A nanobody against an HTH luxR-type domain-containing protein

The starting design is a nanobody set against the helical surface of an HTH luxR-type domain-containing protein from Candidatus Roizmanbacteria. All structures and binding effects here are computed predictions, with no experimental measurement behind them.

Target sequence: MQVLSDKEVIIRIKNGEIDYFAHIVKRYTKRIYNYVFKKISNREDVEDIVQNSFVQLYKAVGRLDQDKQVLPYLYEIVRNEMKMFWRARKASIPLDEEIASEEKEEYPETDLIEKQLVRLPKEQRKALKLVSEGYSYKEIAKYLSRPINTVRTIIRRARLRLSKLKTHEKT

Starting nanobody: EVQLVESGGGLVQAGGSLRLFCAASGFSIDDYLMAWLRQAPGKRREWVALIFNSFFILYADSVKDRFTISRDNAKNTVSLQMNSLKPEDTAIYFCARNFNTPNALWGQGTQVTVSS

In silico complex, binder last:
């Protein structure tokens, strides 16, 4: 019983072993479901978005760079599926213009952790967001234009500060 | 004992509908990729529908919008609803677990014949 990496799974799927895609689905379904559910509360709509996202990832497997992380790419697909969902809702439900204009292109983030994240310095907040989206420290270093050891320090300090905020509130 | 048993095949006129059932024993279908495949006389076996849990469903282009795969975890069954059947859908239909792996499990198959 061996846990295959995303890279190993993608290689097998590219070689025609399409059943291995179930490893990706099993690995990421709960995380993606919870992400979508925070922004779209109707369960059937969430399920449709998650299903469509995995189908789109499957269709894109042949184009994936095996050296890139799967989860950030899956999040991009999920965000695009949610955008299409919101566009279809506007088109099929003639909401008044006030409601429709309030659905601007800001990513809806509404949980308690996001309130705590706003209290972090901007660079620490961005680093934690990139970690949560599945980027490696090497990719984060490139994104932030910082050395990888500096990224490790930024993330460590961000986690420590977050931990102190949670402990203070429980007191 | 681990096995898959298909049922529901038969003779149907073009444009008609048929529903196939696959009863699984010895394992939970929710834990595995389940599929329907078909093999027409003289042709290679081809997958037509895949399902893994409630979040991954895929159809071959030739059956998209006509066939619907579903599962019933309480009965441990996978089904295939086939609508708008065409003569080219005539084949032996197989239910399979992890069909592309060395450990694939196959049912015995059920014949579907679509007449003009």
């Amino acid at each position: 019983m061996q846990v295959l990496s995303d890279k190993e799974v993608i290689i097998r799927i590219k070689n025609g072993e399409i059943d291995y895609f179930a490893h990706i689905v099993k690995r990421y379904t709960k995380r993606i479901y919870n992400y979508v559910f925070k922004k779209i509360s109707n369960r059937e709509d969430v399920e449709d978005i998650v299903q469509n996202s995995f189908v789109q990832l499957y269709k894109a497997v042949g184009r994936l760079d095996q050296d890139k992380q799967v989860l950030p790419y899956l999040y991009e697909i999920v965000r695009n599926e949610m955008k299409m969902f919101w566009r279809a809702r506007k088109a099929s439900i003639p909401l008044d213009e006030e409601i429709a204009s309030e659905e601007k292109e800001e990513y809806p983030e509404t949980d308690l952790i996001e309130k705590q994240l706003v209290r972090l310095p901007k660079e620490q907040r961005k680093a934690l967001k990139l970690v949560s989206e599945g980027y490696s420290y090497k990719e984060i270093a490139k994104y932030l234009s910082r050395p990888i050891n500096t990224v490790r320090t930024i993330i460590r300090r961000a986690r420590l500060r977050l931990s102190k905020l949670k402990t203070h509130e429980k007191t | 004992e681990v096995q898959l048993v298909e049922s529901g095949g038969g003779l149907v006129q073009a444009g008609g509908s048929l529903r196939l059932f696959c009863a699984a024993s010895g394992f939970s279908i929710d834990d595995y990729l389940m599929a329907w495949l078909r093999q027409a006389p003289g042709k290679r076996r081809e997958w037509v529908a895949l399902i893994f849990n409630s979040f991954f469903i895929l159809y071959a282009d030739s059956v998209k919008d006509r066939f619907t795969i579903s599962r019933d975890n309480a009965k441990n069954t996978v089904s295939l609803q086939m609508n708008s059947l065409k003569p080219e859908d005539t084949a032996i239909y197989f239910c399979a677990r992890n069909f592309n792996t060395p450990n694939a499990l196959w049912g015995q198959g059920t014949q579907v014949t679509v007449s003009s």

Residues are numbered sequentially along each chain, not by an antibody scheme, and every change is in the binder. The binder's CDR2 lays Phe52, Phe55, Phe56 and Leu58 across a largely hydrophobic face that includes the target's Phe21, Val25, Phe54 and Tyr58. CDR3 brings Phe99 and Asn100 to the target's Gly16 to Asp19, where a loop enters a helix. The binder's Leu33 and Trp47 add contacts nearby. This design is the first lead.

Variant 1. F55N, I57V, L58I and N98D are made together. Phe55 lies against the target's Thr29, Tyr33, Glu47, Val50 and Phe54, and Leu58 against its Tyr58; Ile57 and Asn98 only graze its Gln51/Val55 and Asp19, respectively. Upon these changes, the complex is predicted to form far less readily. No reliable pose emerges. Replacing a well-embedded ring with a small amide is a likely cost, and Asp98 may repel the target's Asp19.

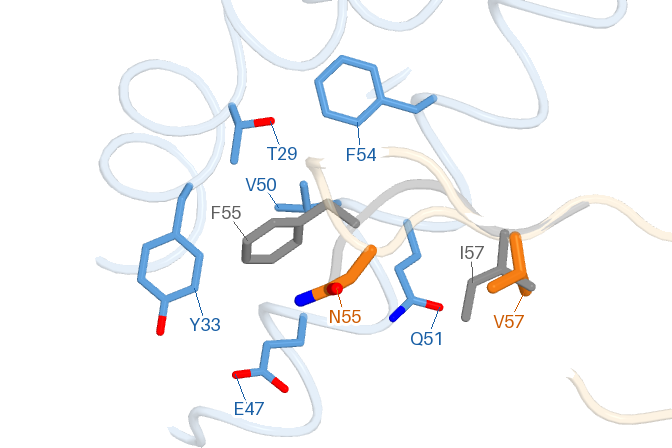
F55N and I57V, laid onto the earlier pose near the target's Tyr33, Gln51 and Phe54, with old side chains gray, new ones orange and target residues blue. These views use one predicted model apiece and draw its polar contacts as dashes; the text goes by what most predictions agree on, which may be fewer bonds.

Variant 2. F99G and N100S alter CDR3. Phe99 rests on the target's Ile18 and Asp19, while Asn100 touches its Glu17 and Asp19 and hydrogen-bonds to its Gly16 backbone. As for this pair, the binder is expected to end up binding worse. Its placement becomes uncertain. Glycine removes the cover over the target's Ile18 and may loosen the loop.

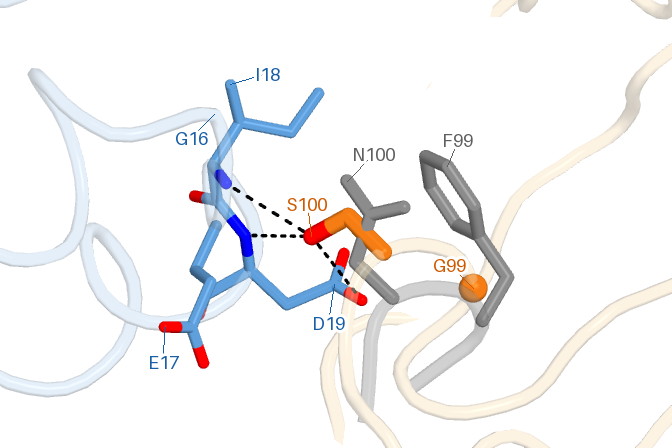
F99G and N100S beside the target's Gly16 to Asp19.

Variant 3. F52L and F99L exchange rings for leucines. Phe52 meets the target's Ala22, Val25 and Lys26, and Phe99 its Ile18 and Asp19. This variant's predicted affinity probably sinks below that of the current lead. The model settles on no clear arrangement. Hydrophobicity alone may be insufficient at one or both sites, where a flat ring offers a broader surface.

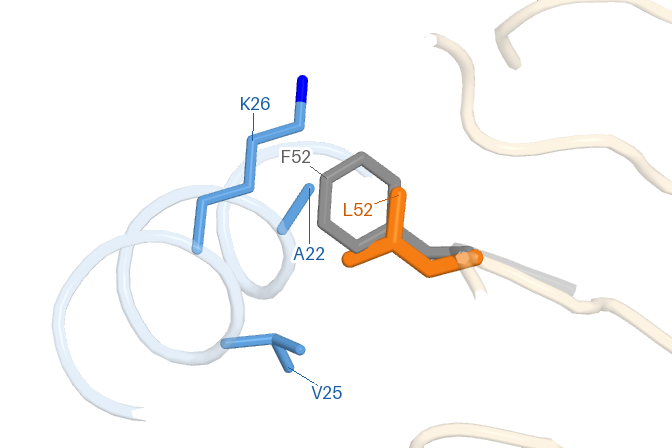
F52L beside the target's Ala22, Val25 and Lys26.

Variant 4. N98R replaces a residue that brushes the target's Asp19, and N100S one that bonds to its Gly16 and Asp19. Upon these changes, the modelled complex forms more readily, and both are carried forward. Arg98 lightly touches the target's Asp19 and Tyr20. Ser100 gives up the Gly16 bond but hydrogen-bonds to the target's Ile18 and Asp19 backbone and to the Asp19 side chain. A short hydroxyl seems to suit this helix end, and arginine may complement its acidity. Since variant 2 also contains Ser100, suspicion there shifts toward F99G.

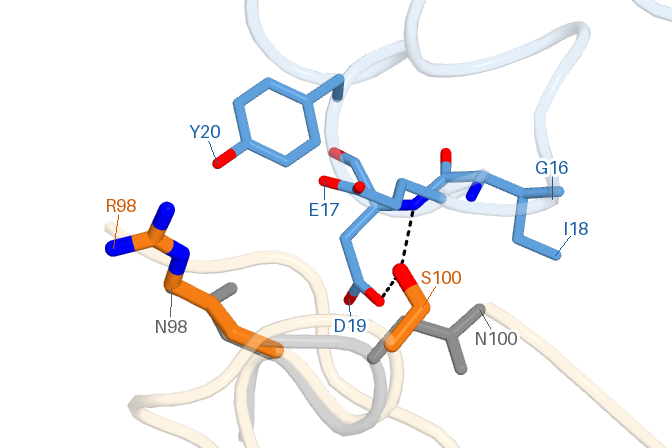
N98R and N100S beside the target's Gly16 to Tyr20.

Variant 5. S54K, I57L, T101L and A104G span two loops. Ser54 bonds through its backbone to the target's Gln51, which Ile57 skims; Thr101 touches the target's Asp19 and Tyr20, and Ala104 has no lasting contact. As for this set, the binder is predicted to bind better, and all four changes enter the current lead. Lys54 forms a salt bridge with the target's Glu47, Leu57 settles against its Gln51, and Leu101 extends to its Glu17. Gly104 stays off the interface. Charge pairing and fuller packing plausibly contribute, in unknown shares.

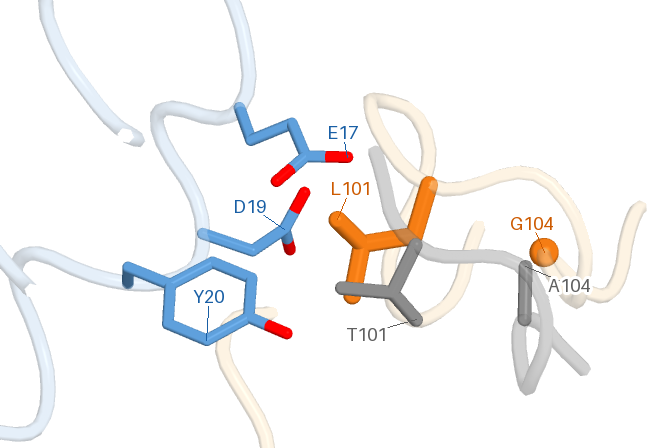
T101L and A104G, with the target's Glu17, Asp19 and Tyr20.

Variant 6. F52Y and L57Y introduce tyrosines. Phe52 contacts the target's Ala22, Val25 and Lys26, and Leu57 its Gln51. The variant's computed affinity probably rises above that of the current lead, which it replaces. Tyr52 keeps the target's Ala22 and Val25 but loses Lys26. Tyr57 leans on the target's Gln51 and adds a hydrogen bond from its own backbone. That bond may help, though it would reflect how the loop sits, since the hydroxyl does not make it.

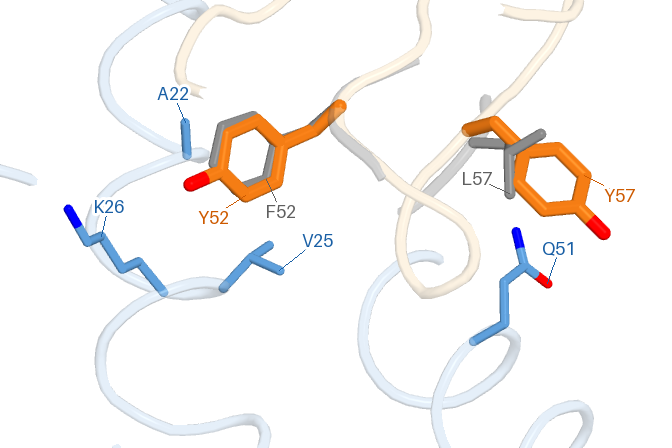
F52Y and L57Y with the target's Ala22, Val25, Lys26 and Gln51.

Variant 7. Y57H and F99Y swap one ring for another. Tyr57 holds the target's Gln51, while Phe99 covers its Ile18 and makes a backbone bond to its Asp19. Upon these changes, the complex is expected to form far less readily. No dependable pose remains to explain why. The smaller histidine may fit poorly, or position 99 may lack room for a hydroxyl.

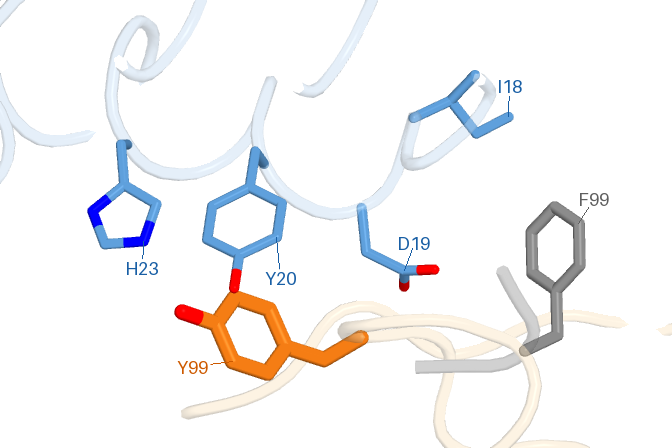
F99Y, laid onto the earlier pose, near the target's Ile18, Asp19, Tyr20 and His23.

Variant 8. Y52T shortens the residue over the target's Ala22 and Val25, and K54R replaces the lysine paired with its Glu47. As for these two, the modelled binder ends up binding much worse. Thr52 reaches only the target's Ala22. Arg54 retains the salt bridge but not the close packing, and the binder's Phe55 loses the target's Phe54. Preserving the charge pair apparently cannot offset looser hydrophobic contact.

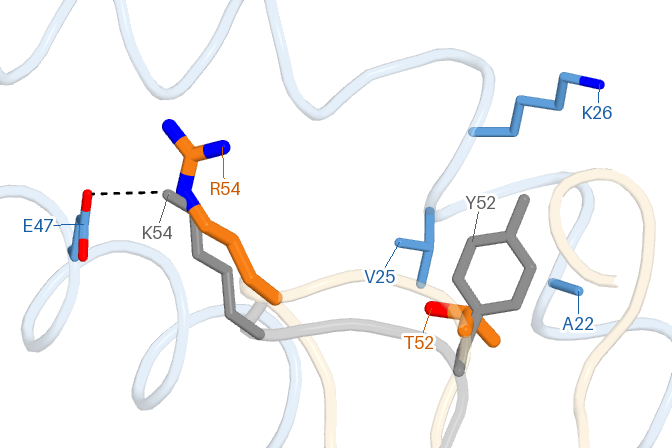
Y52T and K54R with the target's Ala22, Val25, Lys26 and Glu47.

Variant 9. Y52F restores the original ring over the target's Ala22 and Val25, while L101S replaces the leucine against its Glu17, Asp19 and Tyr20. The variant's predicted affinity probably falls below the current lead's. Phe52 regains the target's Lys26, but Ser101 makes no persistent contact. The binder's Arg98 trades its backbone bond to Asp19 for a hydrogen bond to the target's Tyr20. Lost packing at 101 is a plausible cause, although the reversion may also count.

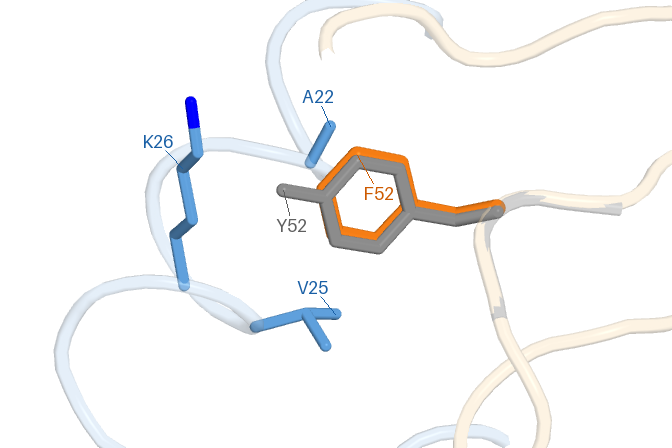
Y52F beside the target's Ala22, Val25 and Lys26.

Variant 10. F56L and P102D come next. Phe56 nestles among the target's Phe21, Val25, Phe54, Val55 and Tyr58, while Pro102 just reaches its Glu17. Upon these changes, the computed complex forms much less readily. The binder has no well-defined position. Leucine may underfill the aromatic pocket, and aspartate both removes proline's rigidity and brings negative charge toward the target's Glu17.

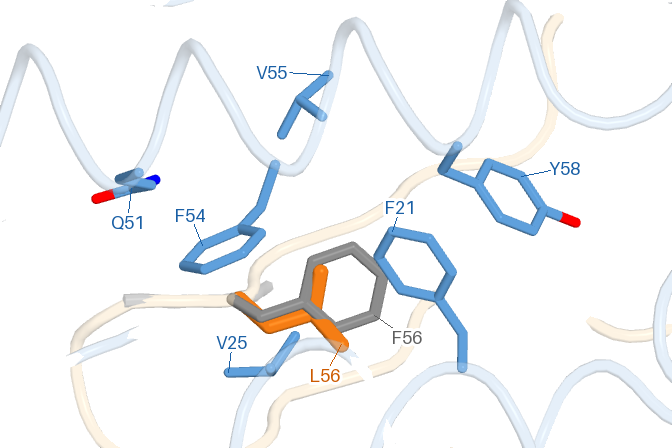
F56L among the target's Phe21, Val25, Phe54, Val55 and Tyr58.

Variant 11. K54Q replaces the partner of the target's Glu47, and F55S the ring lying against its Thr29, Tyr33, Glu47, Val50 and Phe54. As for this pair, the binder is predicted to bind far worse. The docking is unresolved. Glutamine cannot make a salt bridge, and serine probably leaves the ring's site mostly empty, echoing variant 1.

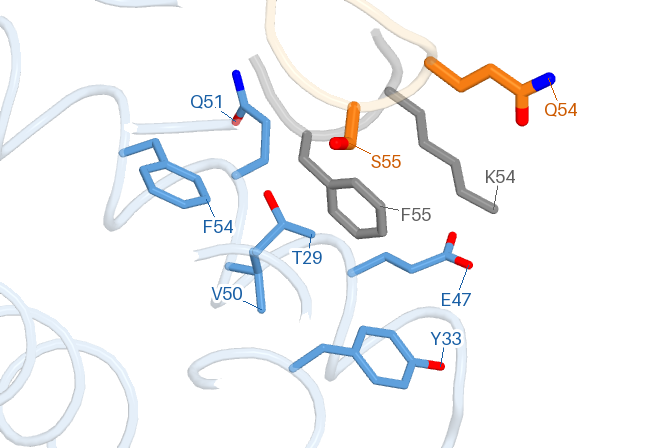
K54Q and F55S, laid onto the earlier pose, near the target's Tyr33, Glu47, Val50 and Phe54.

Variant 12. L33M, L50Y, Y57M and R98W touch all three CDRs. Leu33 and Arg98 contact the target's Asp19, Arg98 also through a backbone bond; Leu50 grazes the target's Ile18, and Tyr57 holds its Gln51. The variant's expected affinity probably sinks far below the current lead's. No trustworthy pose is found. Two new bulky rings may crowd the interface, and a positive charge near the target's Asp19 is gone, but the causes cannot be separated.

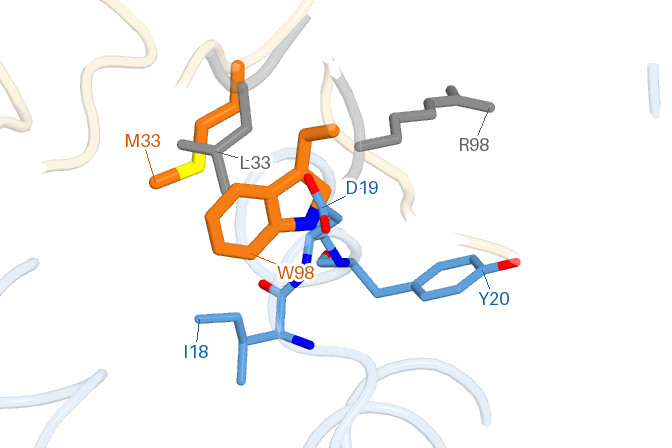
L33M and R98W, laid onto the earlier pose, near the target's Ile18, Asp19 and Tyr20.

Variant 13. Y52I replaces the ring over the target's Ala22 and Val25, and F99E the ring over its Ile18. Upon these changes, the complex is predicted to form far less readily. Its geometry is left in doubt. Branched isoleucine may cover the helix poorly, while glutamate would put a charge against a hydrophobic residue and next to the target's acidic Asp19.

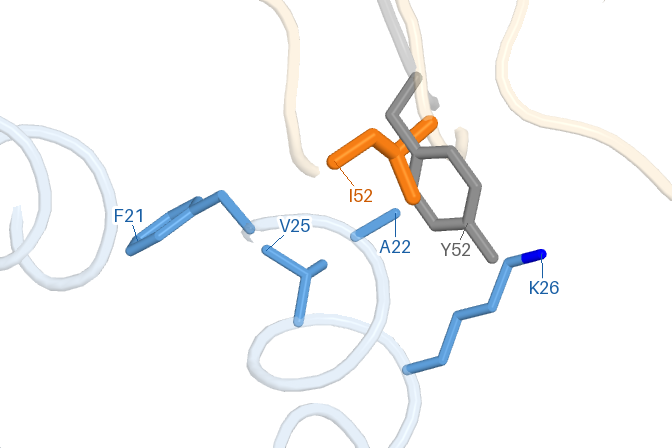
Y52I near the target's Phe21, Ala22, Val25 and Lys26.

Variant 14. L33P and Y52R replace residues touching the target's Asp19 and its Ala22 and Val25, respectively. As for these changes, the binder is expected to bind much worse. The model cannot place it with confidence. Proline may distort CDR1, and arginine would bring positive charge to a nonpolar patch beside the target's Lys26.

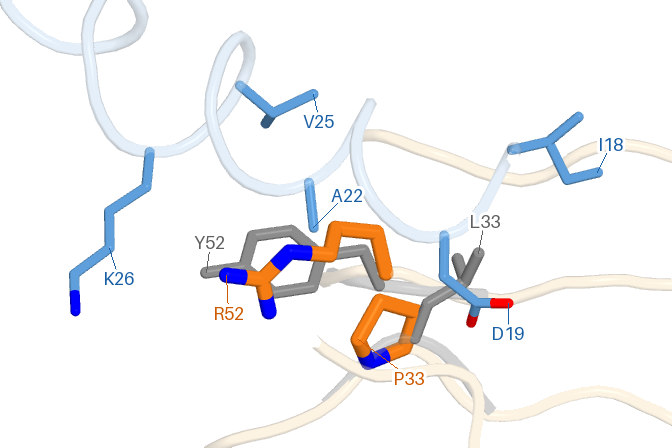
L33P and Y52R, laid onto the earlier pose, near the target's Asp19, Ala22, Val25 and Lys26.

Variant 15. F56W enlarges the ring in the pocket around the target's Phe21, Phe54 and Tyr58, and S100G removes the hydroxyl bonded to its Ile18 and Asp19. The variant's modelled affinity probably drops far below the current lead's. Trp56 keeps the same neighbours, but Gly100 disengages. The binder's Tyr57 and Arg98 lose their backbone bonds, and Phe99 leaves the target's Ile18. The binder's Trp47 and Leu50 now meet Ile18, and Arg98 forms a salt bridge with the target's Asp19, evidently without compensating. Either the lost serine or the larger ring could drive this shift.

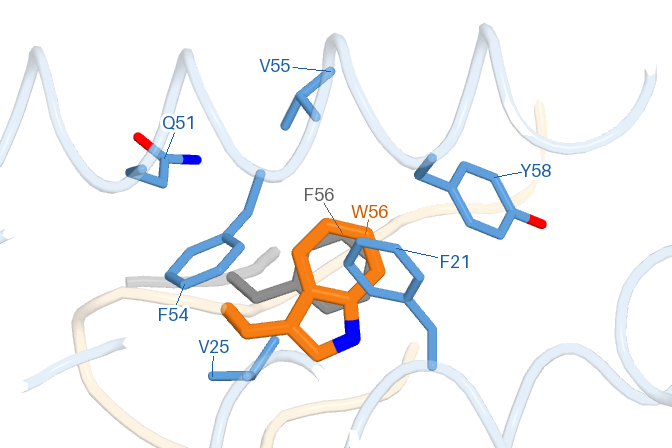
F56W among the target's Phe21, Val25, Phe54, Val55 and Tyr58.

Variant 16. F55Q replaces the ring beside the target's Tyr33, Val50 and Phe54, and L101K the leucine against its Glu17, Asp19 and Tyr20. Upon these changes, the computed complex forms far less readily. No convincing pose results. Lysine might seem suited to its acidic neighbours, but any benefit is outweighed, plausibly by another polar residue at position 55.

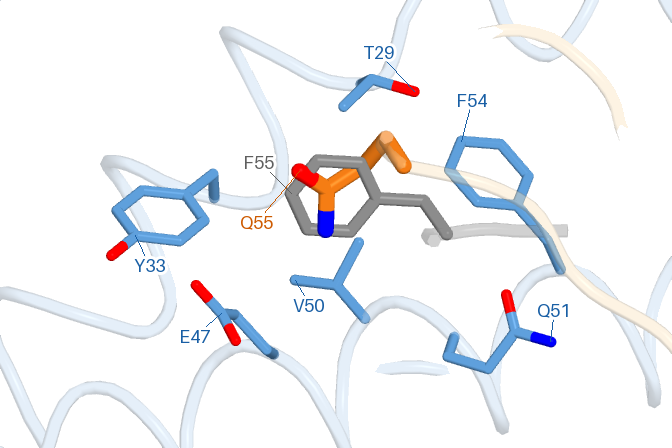
F55Q near the target's Thr29, Tyr33, Val50 and Phe54.

Variant 17. R98L and S100K replace two residues hydrogen-bonded to the target's Asp19; Ser100 also engages its Glu17 and Ile18. As for this pair, the binder is predicted to end up binding far worse. Leu98 only skims the target's Ile18 and Asp19, and Lys100 finds no stable partner. The binder's Phe99 loses both those residues and Leu101 loses the target's Glu17, although Trp47 gains Ile18. Moving the positive charge along the loop seems no substitute for its close hydrogen bonding.

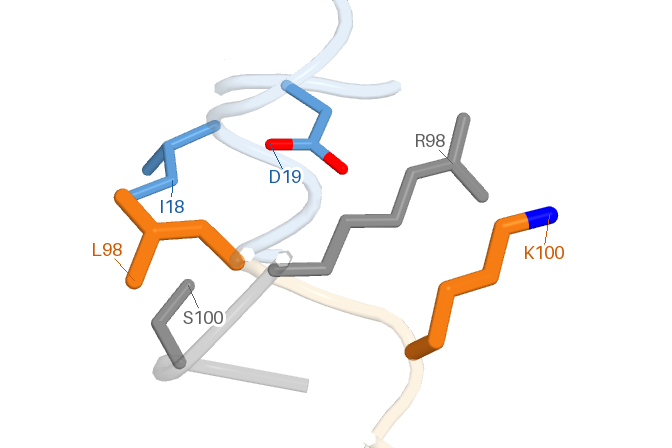
R98L and S100K near the target's Ile18 and Asp19, with the old binder laid onto the new pose.

The best design overall is variant 6, carrying F52Y, S54K, I57Y, N98R, N100S, T101L and A104G. It is predicted to bind far better than the start, with a confidently modelled interface.

Final nanobody: EVQLVESGGGLVQAGGSLRLFCAASGFSIDDYLMAWLRQAPGKRREWVALIYNKFFYLYADSVKDRFTISRDNAKNTVSLQMNSLKPEDTAIYFCARRFSLPNGLWGQGTQVTVSS

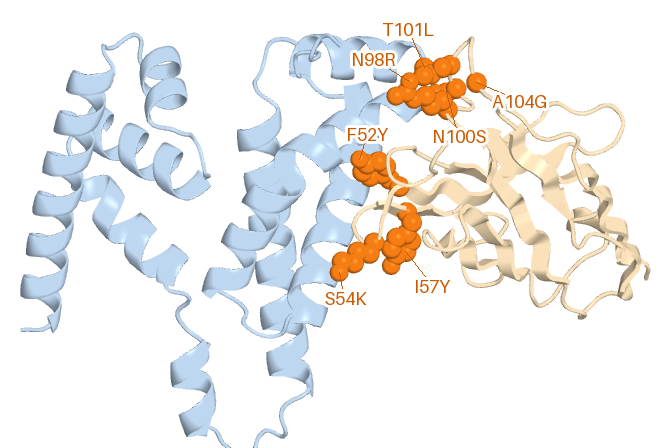
The final complex, with the target pale blue, the binder pale orange and side chains that differ from the start as orange spheres.

The predictions favor a binder that holds two neighbouring regions, though every variant combines changes and individual preferences remain inferences. On the target's hydrophobic helical face, they favor an aromatic CDR2: tyrosine or phenylalanine at 52 over the target's Ala22 and Val25, phenylalanine at 55 against its Tyr33, Val50 and Phe54, and phenylalanine at 56 among its Phe21, Val25 and Tyr58. At the rim, the binder's Lys54 pairs with the target's Glu47, and Tyr57 meets its Gln51.

Along the target's Glu17 to Tyr20, they favor a closely fitted CDR3: arginine at 98, phenylalanine at 99 over Ile18, a small hydrogen-bonding serine at 100 and leucine at 101. They argue against small or polar residues at 55, non-aromatic residues at 52, resizing the rings at 56 and 99, glycine or lysine at 100, and added acids near the target's Glu17 and Asp19. A salt bridge appears useful only when the surrounding packing and backbone hydrogen bonds survive.